Scientist: Here are the starting design, an antibody Fv, and its target, a PH domain-containing protein from Sodaliphilus pleomorphus.

Target: MAYEFTASRVSGDGNAVFPDKLIITDEFVIYRKSRVIGYKETKIRLSSVGSVSVRQHLLFADIIIESKGGNVIVARGFSRGEAREIADLLEE

Starting design: VH: QITLKESGPTLVKPTQTLTLTCTFSGFSPTTGLIVDSWIRQPPGKALEWLALILNSDDTYNNPSLKSRLTVTKDTSKNQVVLTMTNMDPVDTATYYCARIIDEEDEAYWGQGTLVTVSS VL: DIQMTQSPSSLSTSVGDRVTITCRASQGIHNDLAWYQQKPGKAPKLLIYEASKLQSGVASRFSGSGSGTDFTFTISSLQPEDVATYFCQQLDPKNLTFGQGTKLEIK

Co-folded model of the target and the binder:
């Protein structure tokens, strides 16, 4: 089973047209950053997730995912409800 | 000097389509999340959120108004446009535009424009 | 669809009094709630967001509390310039629903 969350803002990396995505599978959390051509993914195995935190703003939030090995995903522009749902899924 | 200005017709006949434009000025450029909304208020009544558009071009409309609402933007003109179809006298209200700069926790409102719907 | 119900619909009290206005959501919204002040003929002004966070430049006599479904807005000592209608709003970007408002007057 896979969950897919689409960010509400355009990626800050160059001239990307499409929003970033956060994908949660049975084994991984995958942060897909859009590029001018294609995309770049950061994968963290769920068993390797060390911490998840939510940074709330007026309407939206950022999700910060740190792996035990020091890799970091900063996923910006998700609704506050989506960010809570993502954090809940990753705590399982 | 940050401003939001609503412009468009002040009198509309029933069944016509309303088009309102919000013009933004004085905002610093940003790559952060911007949320532009339309809100209305019938005379003496409650505020009703209508729709929003994000700087990603995603939109959300008030479900009670369904497909009557379209929000678009023209970034080159610093404008957001509301289109509302099939106007009725019950739609008489002051219409506001508002902008949220999400990462700064800031909200800005226009002064509003009264739109009267009558024959 | 989440409904926001304010109480009371109107309130008349004296300068210096403590004012309490409540807002109830039809389902849990965590702390995703704002409070607005609207003076006659003016656009609304955001006072409080995230249920309890005071907007920059807003007087400290204003406060908010609550979570889940029940929220409270308080003016600790009413001033003449606080005569206005107050609105709560849920902060779900898919449906930014307002309460029906509370009109505040001075006796």
């Amino acid at each position: 089973m896979a969950y897919e969350f689409t960010a509400s803002r355009v990626s800050g990396d160059g001239n990307a047209v499409f929003p970033d995505k956060l994908i949660i599978t049975d084994e991984f959390v995958i942060y897909r950053k859009s590029r001018v051509i294609g995309y770049k993914e950061t994968k963290i195995r769920l068993s390797s997730v060390g911490s998840v935190s939510v940074r709330q703003h007026l309407l939206f939030a950022d999700i910060i995912i740190e792996s035990k090995g020091g890799n970091v995903i900063v996923a910006r522009g998700f609704s506050r409800g989506e960010a809570r749902e993502i954090a809940d899924l990753l705590e399982e | 000097q940050i401003t939001l200005k609503e412009s468009g017709p002040t009198l509309v006949k029933p069944t016509q389509t309303l088009t309102l434009t919000c013009t933004f000025s004085g905002f610093s450029p940003t790559t952060g999340l911007i949320v532009d909304s339309w809100i209305r208020q019938p005379p003496g009544k409650a505020l009703e959120w209508l729709a929003l558009i994000l700087n990603s071009d995603d939109t959300y409309n008030n479900p009670s108004l369904k497909s009557r609402l379209t929000v678009t933007k023209d970034t080159s003109k610093n404008q957001v446009v509301l289109t509302m179809t099939n106007m009725d006298p019950v739609d008489t209200a002051t219409y506001y535009c508002a902008r949220i700069i999400d990462e700064e926790d800031e909200a800005y409102w226009g002064q509003g424009t009264l739109v009267t719907v009558s024959s | 669809d989440i409904q926001m119900t304010q109480s009371p619909s109107s309130l008349s009290t004296s300068v210096g009094d403590r004012v309490t206005i409540t807002c109830r959501a039809s389902q849990g919204i965590h702390n995703d709630l704002a409070w607005y002040q609207q003076k006659p003929g003016k656009a609304p002004k955001l006072l409080i967001y995230e249920a309890s966070k005071l907007q920059s430049g807003v007087a400290s006599r204003f406060s908010g509390s609550g979570s889940g479904t029940d929220f409270t807005f308080t003016i600790s000592s009413l001033q003449p310039e606080d005569v206005a209608t107050y609105f709560c709003q849920q902060l779900d970007p898919k449906n930014l629903t307002f309460g029906q408002g509370t009109k505040l007057e001075i006796k």

How does the antibody sit?

Colleague: It surrounds the target loop carrying Leu58, Leu59 and Phe60 with mostly hydrophobic side chains, while heavy Asp102 and Asp105 hydrogen-bond to that loop's backbone. The heavy chain also reaches target Ser8 and Arg9, and the light chain meets Arg80 and Arg84 on a target helix. Numbering is sequential along each chain. All these structures and effects on binding come from calculation, not measurement.

Scientist: What happens in the first trial, heavy Leu33 to Phe in CDR-H1?

Colleague: Predicted binding is improved. Leucine touches target Arg9 and Phe60; phenylalanine keeps both and adds Ser8 and Gly77, so the broader ring probably covers this patch more fully. The mutation is carried forward in the best design so far.

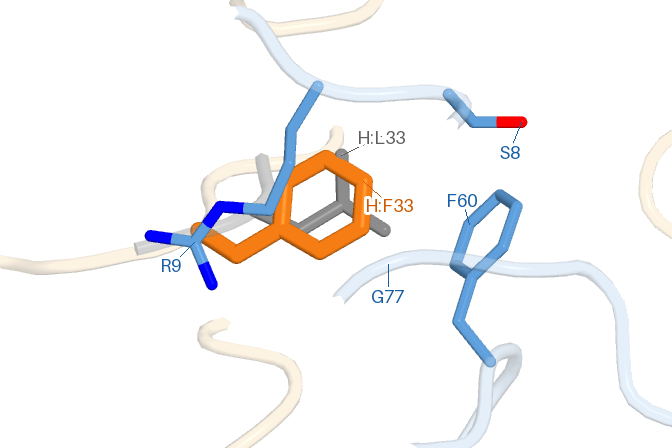
Heavy Leu33 to Phe, with the old side chain gray, the new one orange, and target Ser8, Arg9, Phe60 and Gly77 blue. Each close-up shows one of several predicted models, with close polar atoms joined by dashes; the text follows the consensus of the predictions, so the two can differ.

Scientist: Building on that, what about heavy Ser56 to Ala in CDR-H2?

Colleague: It is predicted to be harmless, though no gain, so serine stays. Alanine gives up a hydrogen bond to the target's Ser8 backbone and contact with Arg9. A new bond from the heavy Thr31 backbone to target Arg9 may compensate.

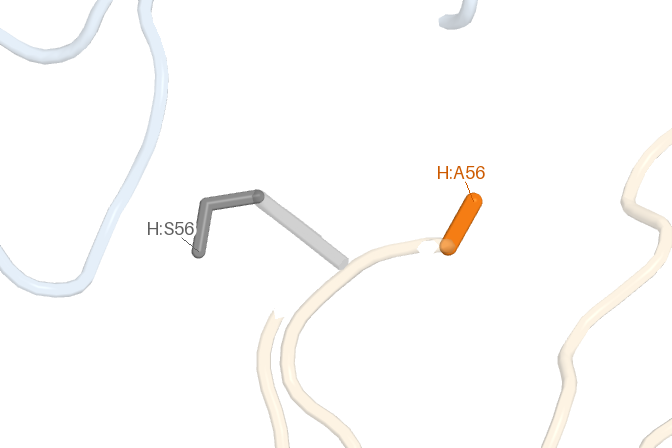
Heavy Ser56 to Ala, with the old binder overlaid on the new pose and no target residue near enough to draw.

Scientist: And heavy Asp102 to Asn, in CDR-H3?

Colleague: The calculation disfavors it. In the best design so far, aspartate hydrogen-bonds to the backbone of target Leu58, Leu59 and Phe60. Asparagine loses the Leu58 bond and the packing against Leu59. A carboxylate probably suits the loop's backbone NH groups better than a neutral amide does.

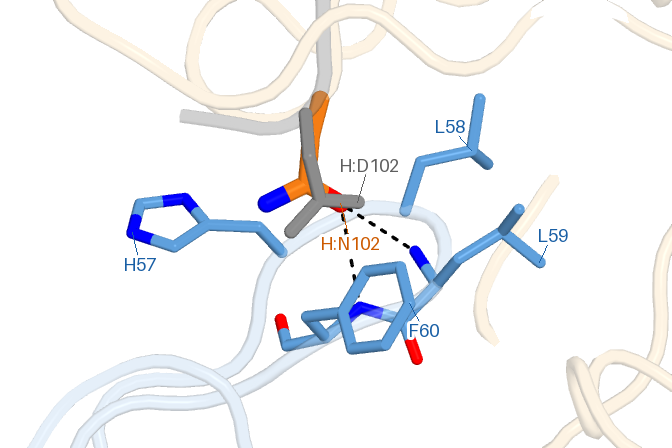
Heavy Asp102 to Asn beside target His57, Leu58, Leu59 and Phe60.

Scientist: How does light Asp32 to Asn fare in CDR-L1?

Colleague: Predicted binding is reduced. Aspartate forms salt bridges with target Arg80 and Arg84, whereas asparagine only touches and hydrogen-bonds to Arg80, suggesting that the charge matters. Light Glu50 also loses its hydrogen bond to target Gln56.

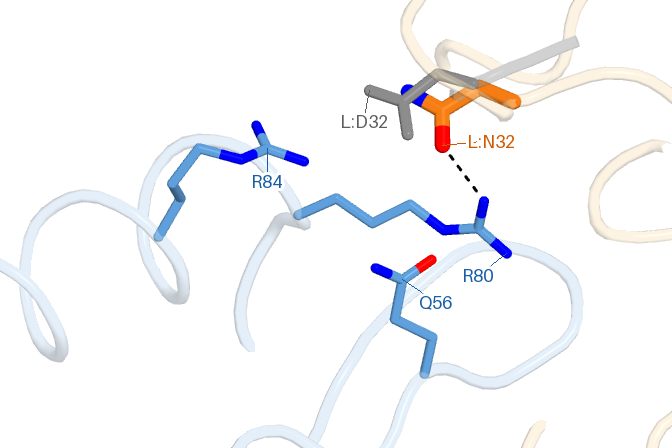
Light Asp32 to Asn with target Gln56, Arg80 and Arg84.

Scientist: What about heavy Asp102 to Ser?

Colleague: That is strongly disfavored, and the calculation finds no reliable placement for the antibody. Serine, short and uncharged, presumably cannot replace aspartate's bonds to the target backbone.

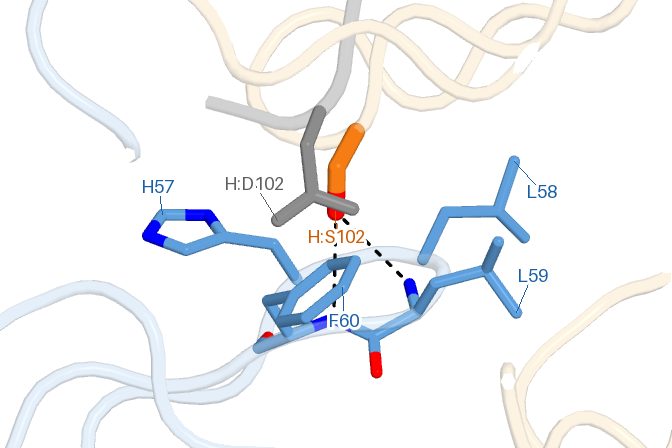
Heavy Asp102 to Ser near target His57 through Phe60.

Scientist: And heavy Leu54 to Trp, in CDR-H2?

Colleague: It is predicted to be very harmful. Leucine rests against target Ser8 and Phe60. Tryptophan stays by Ser8 and bonds to its backbone but loses Phe60, so it may be too bulky to settle where leucine does.

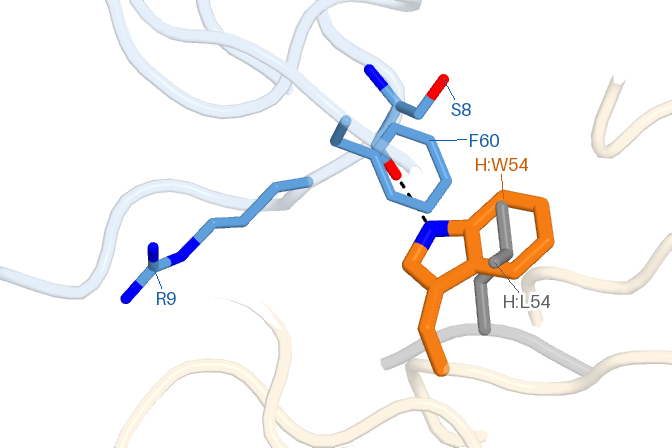
Heavy Leu54 to Trp with target Ser8, Arg9 and Phe60.

Scientist: What does heavy Ile100 to Leu do in CDR-H3?

Colleague: It reduces predicted binding. Isoleucine touches target Leu58 and Leu59, while leucine reaches only Leu59. The side chains are isomers, so the position of the branch seems to matter.

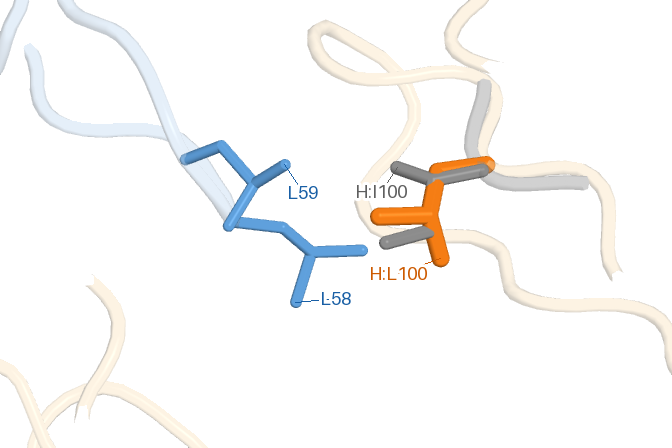
Heavy Ile100 to Leu beside target Leu58 and Leu59.

Scientist: How about heavy Asp102 to Val?

Colleague: This is disfavored by the calculation. Valine contacts target His57 and Phe60, but its side chain cannot hydrogen-bond to the loop, which probably costs more than the packing returns. The bond from light Glu50 to target Gln56 goes too.

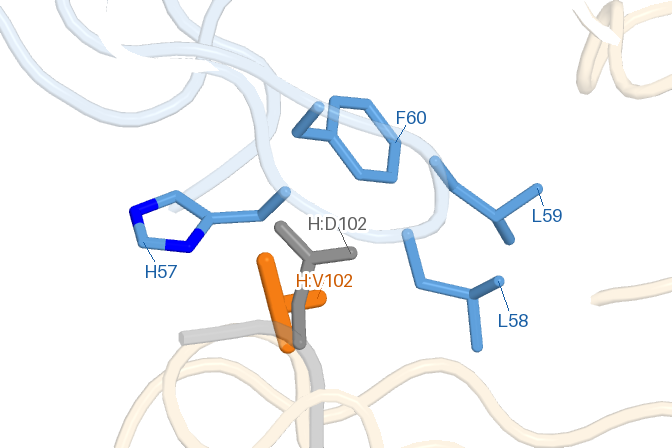
Heavy Asp102 to Val alongside target His57 through Phe60.

Scientist: And light Asp32 to Ile?

Colleague: Predicted binding is sharply reduced, with no dependable bound arrangement to inspect. A hydrocarbon side chain cannot form the salt bridges to target Arg80 and Arg84, or even asparagine's hydrogen bond, which may explain the larger loss.

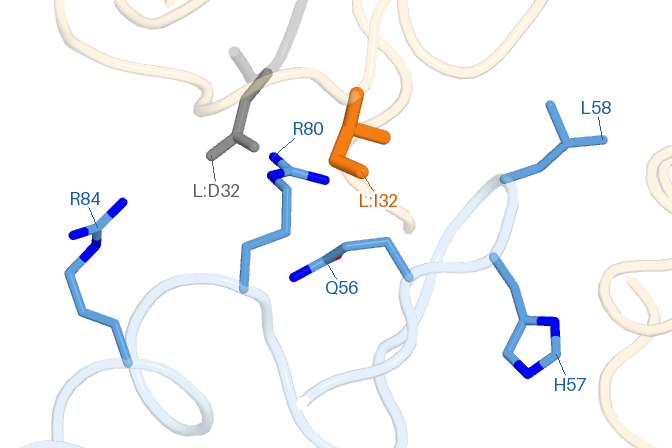
Light Asp32 to Ile with target Gln56, His57, Leu58, Arg80 and Arg84.

Scientist: What comes of heavy Glu103 to Tyr, in CDR-H3?

Colleague: The mutation is predicted to be harmful. Glutamate only grazes target His57, and tyrosine lies against it more fully. However, heavy Phe33 trades target Ser8, Arg9 and Gly77 for Val10. That shift may outweigh both the added packing and new hydrogen bonding between heavy Ser56 and target Arg9.

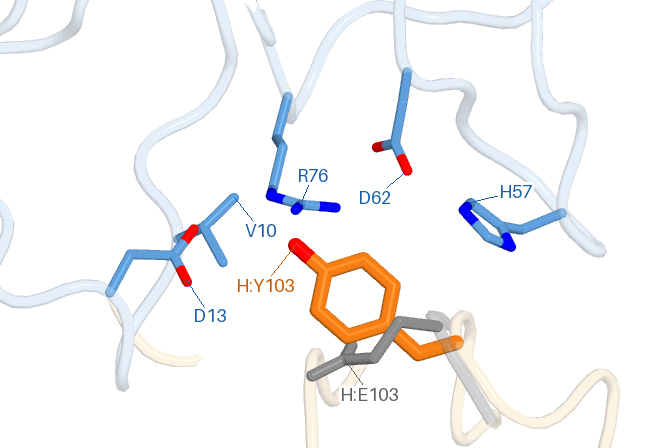
Heavy Glu103 to Tyr among target Val10, Asp13, His57, Asp62 and Arg76.

Scientist: What about heavy Phe33 to Gln?

Colleague: The calculation disfavors that. Glutamine keeps target Phe60 but loses Ser8, Arg9 and Gly77, and heavy Leu54 also leaves target Ser8. Despite new contacts elsewhere, this patch appears to prefer a broad ring.

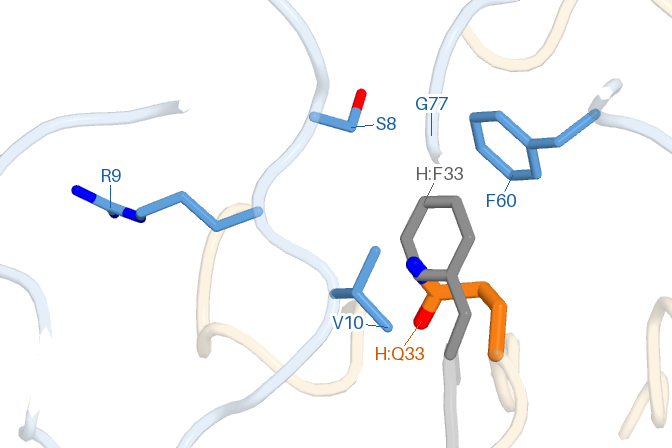
Heavy Phe33 to Gln with target Ser8, Arg9, Val10, Phe60 and Gly77.

Scientist: And heavy Asp102 to Leu?

Colleague: It is predicted to be severely harmful, and no trustworthy complex emerges. Leucine resembles aspartate in shape, so the likely problem is its inability to bond to the target backbone.

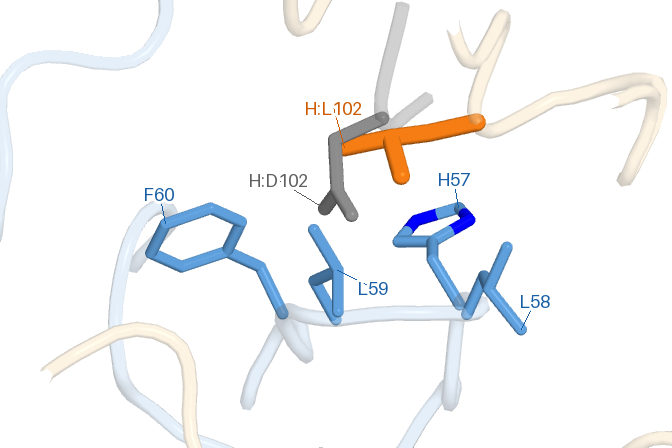
Heavy Asp102 to Leu next to target His57 through Phe60.

Scientist: How does heavy Asp102 to Tyr compare with the best design so far?

Colleague: Predicted binding is greatly reduced, and the antibody's position is again uncertain. A large ring seems a poor substitute for a compact carboxylate against the target loop. The contacts do not explain why valine costs less than serine, leucine or tyrosine.

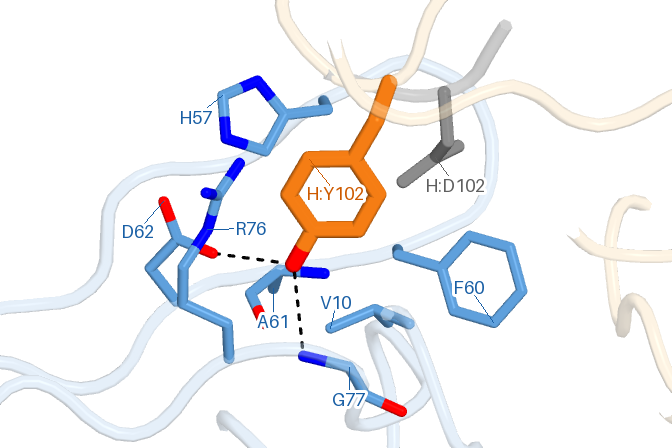
Heavy Asp102 to Tyr amid target residues including His57, Phe60, Asp62 and Arg76.

Scientist: What about heavy Asp105 to Ile, also in CDR-H3?

Colleague: Predicted binding is essentially unchanged, so aspartate stays. A hydrogen bond to the target's Leu58 backbone gives way to packing against His57 and Leu58. Heavy Asp102 gains a backbone bond to target Leu58, while light Glu50 loses its bond to target Gln56. These exchanges apparently balance.

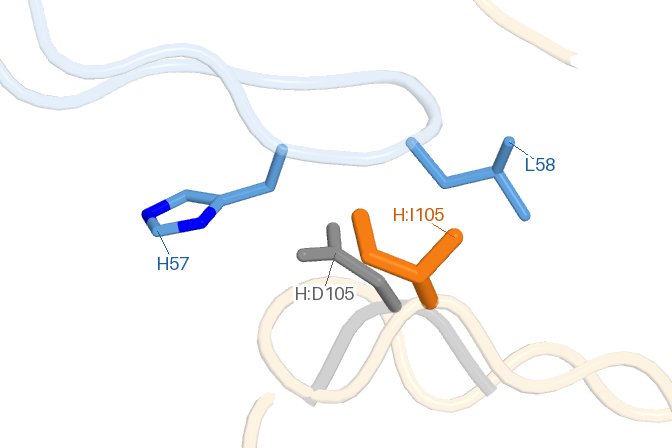
Heavy Asp105 to Ile beside target His57 and Leu58.

Scientist: And light Leu91 to Trp, in CDR-L3?

Colleague: The calculation strongly disfavors it. Tryptophan keeps leucine's contact with target Leu59 and adds Leu58. But light Leu46 loses its packing against target Leu58, heavy Asp105 loses its hydrogen bond there, and heavy Leu54 leaves target Ser8. The large ring probably crowds the interface.

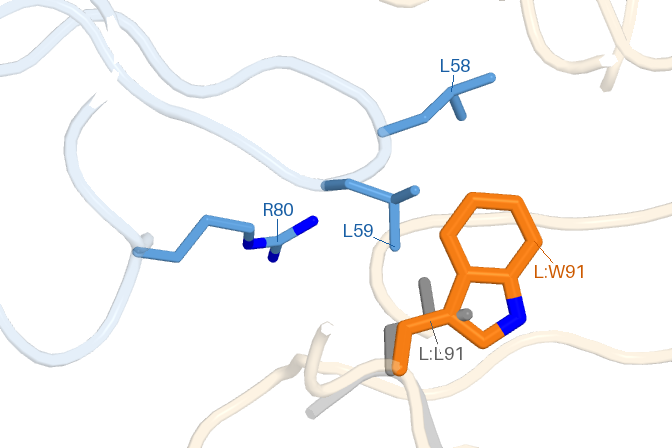
Light Leu91 to Trp with target Leu58, Leu59 and Arg80.

Scientist: What does light Asp32 to Glu do?

Colleague: It is predicted to be harmless but no better, and is not kept. Glutamate still touches target Arg80, though only the Arg84 salt bridge survives. Taken with the asparagine and isoleucine trials, this suggests that charge matters more here than length.

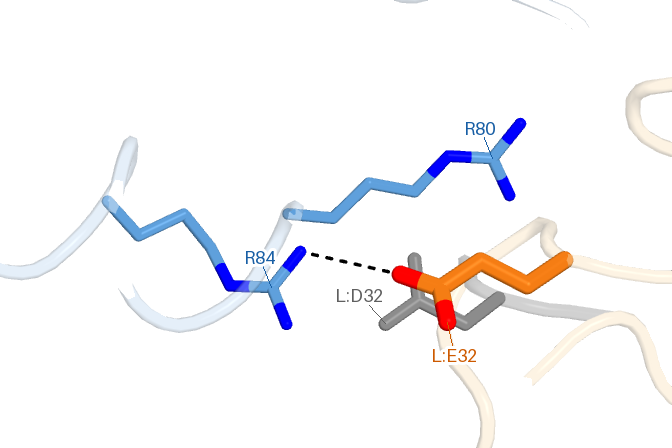
Light Asp32 to Glu near target Arg80 and Arg84.

Scientist: How about light Pro93 to Phe, in CDR-L3?

Colleague: This is favored by the calculation. In the best design so far, proline touches only target Phe60. Phenylalanine also reaches Ser79, plausibly by offering more nonpolar surface. It is carried forward with heavy Phe33.

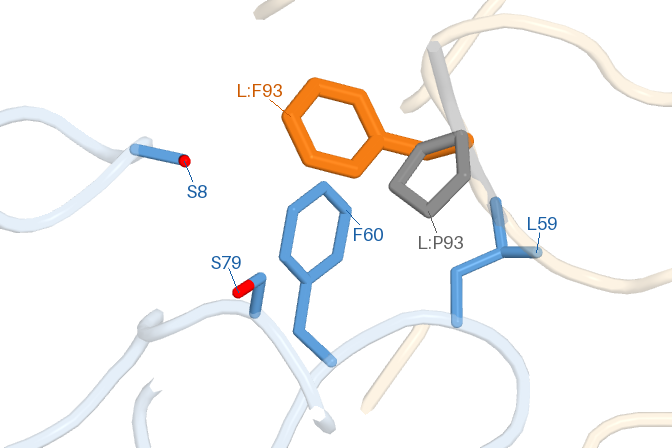
Light Pro93 to Phe with target Ser8, Leu59, Phe60 and Ser79.

Scientist: And light Glu50 to Leu, in CDR-L2?

Colleague: It is predicted to be helpful, and is kept. Glutamate touches and hydrogen-bonds to target Gln56. Leucine gives up that bond but lies against both Gln56 and Arg80, perhaps using the nonpolar stems of those side chains. The light Leu91 backbone gains a hydrogen bond to target Arg80, while light Asp32 loses its packing there.

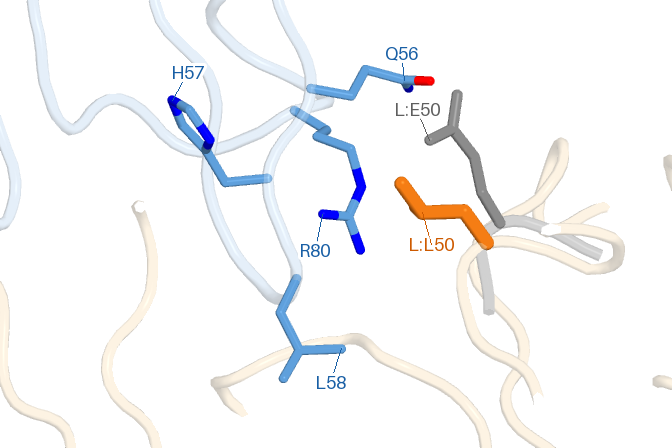
Light Glu50 to Leu beside target Gln56, His57, Leu58 and Arg80.

Scientist: Which design is best overall?

Colleague: The one combining heavy Leu33 to Phe, light Pro93 to Phe and light Glu50 to Leu. Its predicted binding is greatly improved over the start, and its interface is modelled with confidence.

Final design: VH: QITLKESGPTLVKPTQTLTLTCTFSGFSPTTGFIVDSWIRQPPGKALEWLALILNSDDTYNNPSLKSRLTVTKDTSKNQVVLTMTNMDPVDTATYYCARIIDEEDEAYWGQGTLVTVSS VL: DIQMTQSPSSLSTSVGDRVTITCRASQGIHNDLAWYQQKPGKAPKLLIYLASKLQSGVASRFSGSGSGTDFTFTISSLQPEDVATYFCQQLDFKNLTFGQGTKLEIK

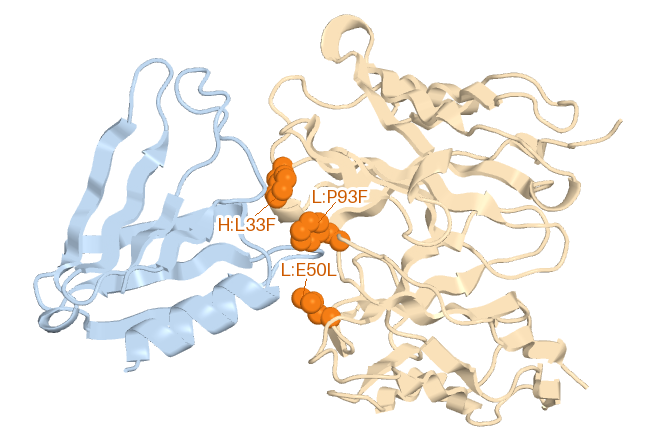
The whole final complex, with the target pale blue, the binder pale orange and the mutated side chains as orange spheres.

Scientist: So what does this target want from a binder?

Colleague: The predictions favor aspartate at heavy 102, bonding to the backbone of target Leu58 through Phe60; every replacement tried does worse. Around that loop they favor well-fitted hydrophobic side chains: isoleucine at heavy 100, leucine at heavy 54 and light 91, and phenylalanine at heavy 33 and light 93, both against target Phe60. Near target Arg80, they favor a negative charge at light 32 but leucine over glutamate at light 50. Heavy 56 tolerates alanine, and heavy 105 isoleucine.

They argue against removing the charge at heavy 102 or light 32, and against tryptophan at heavy 54 or light 91 or tyrosine at heavy 103. Each of those bulky residues gains a contact while existing ones are lost, so a mutation is best judged across the whole interface.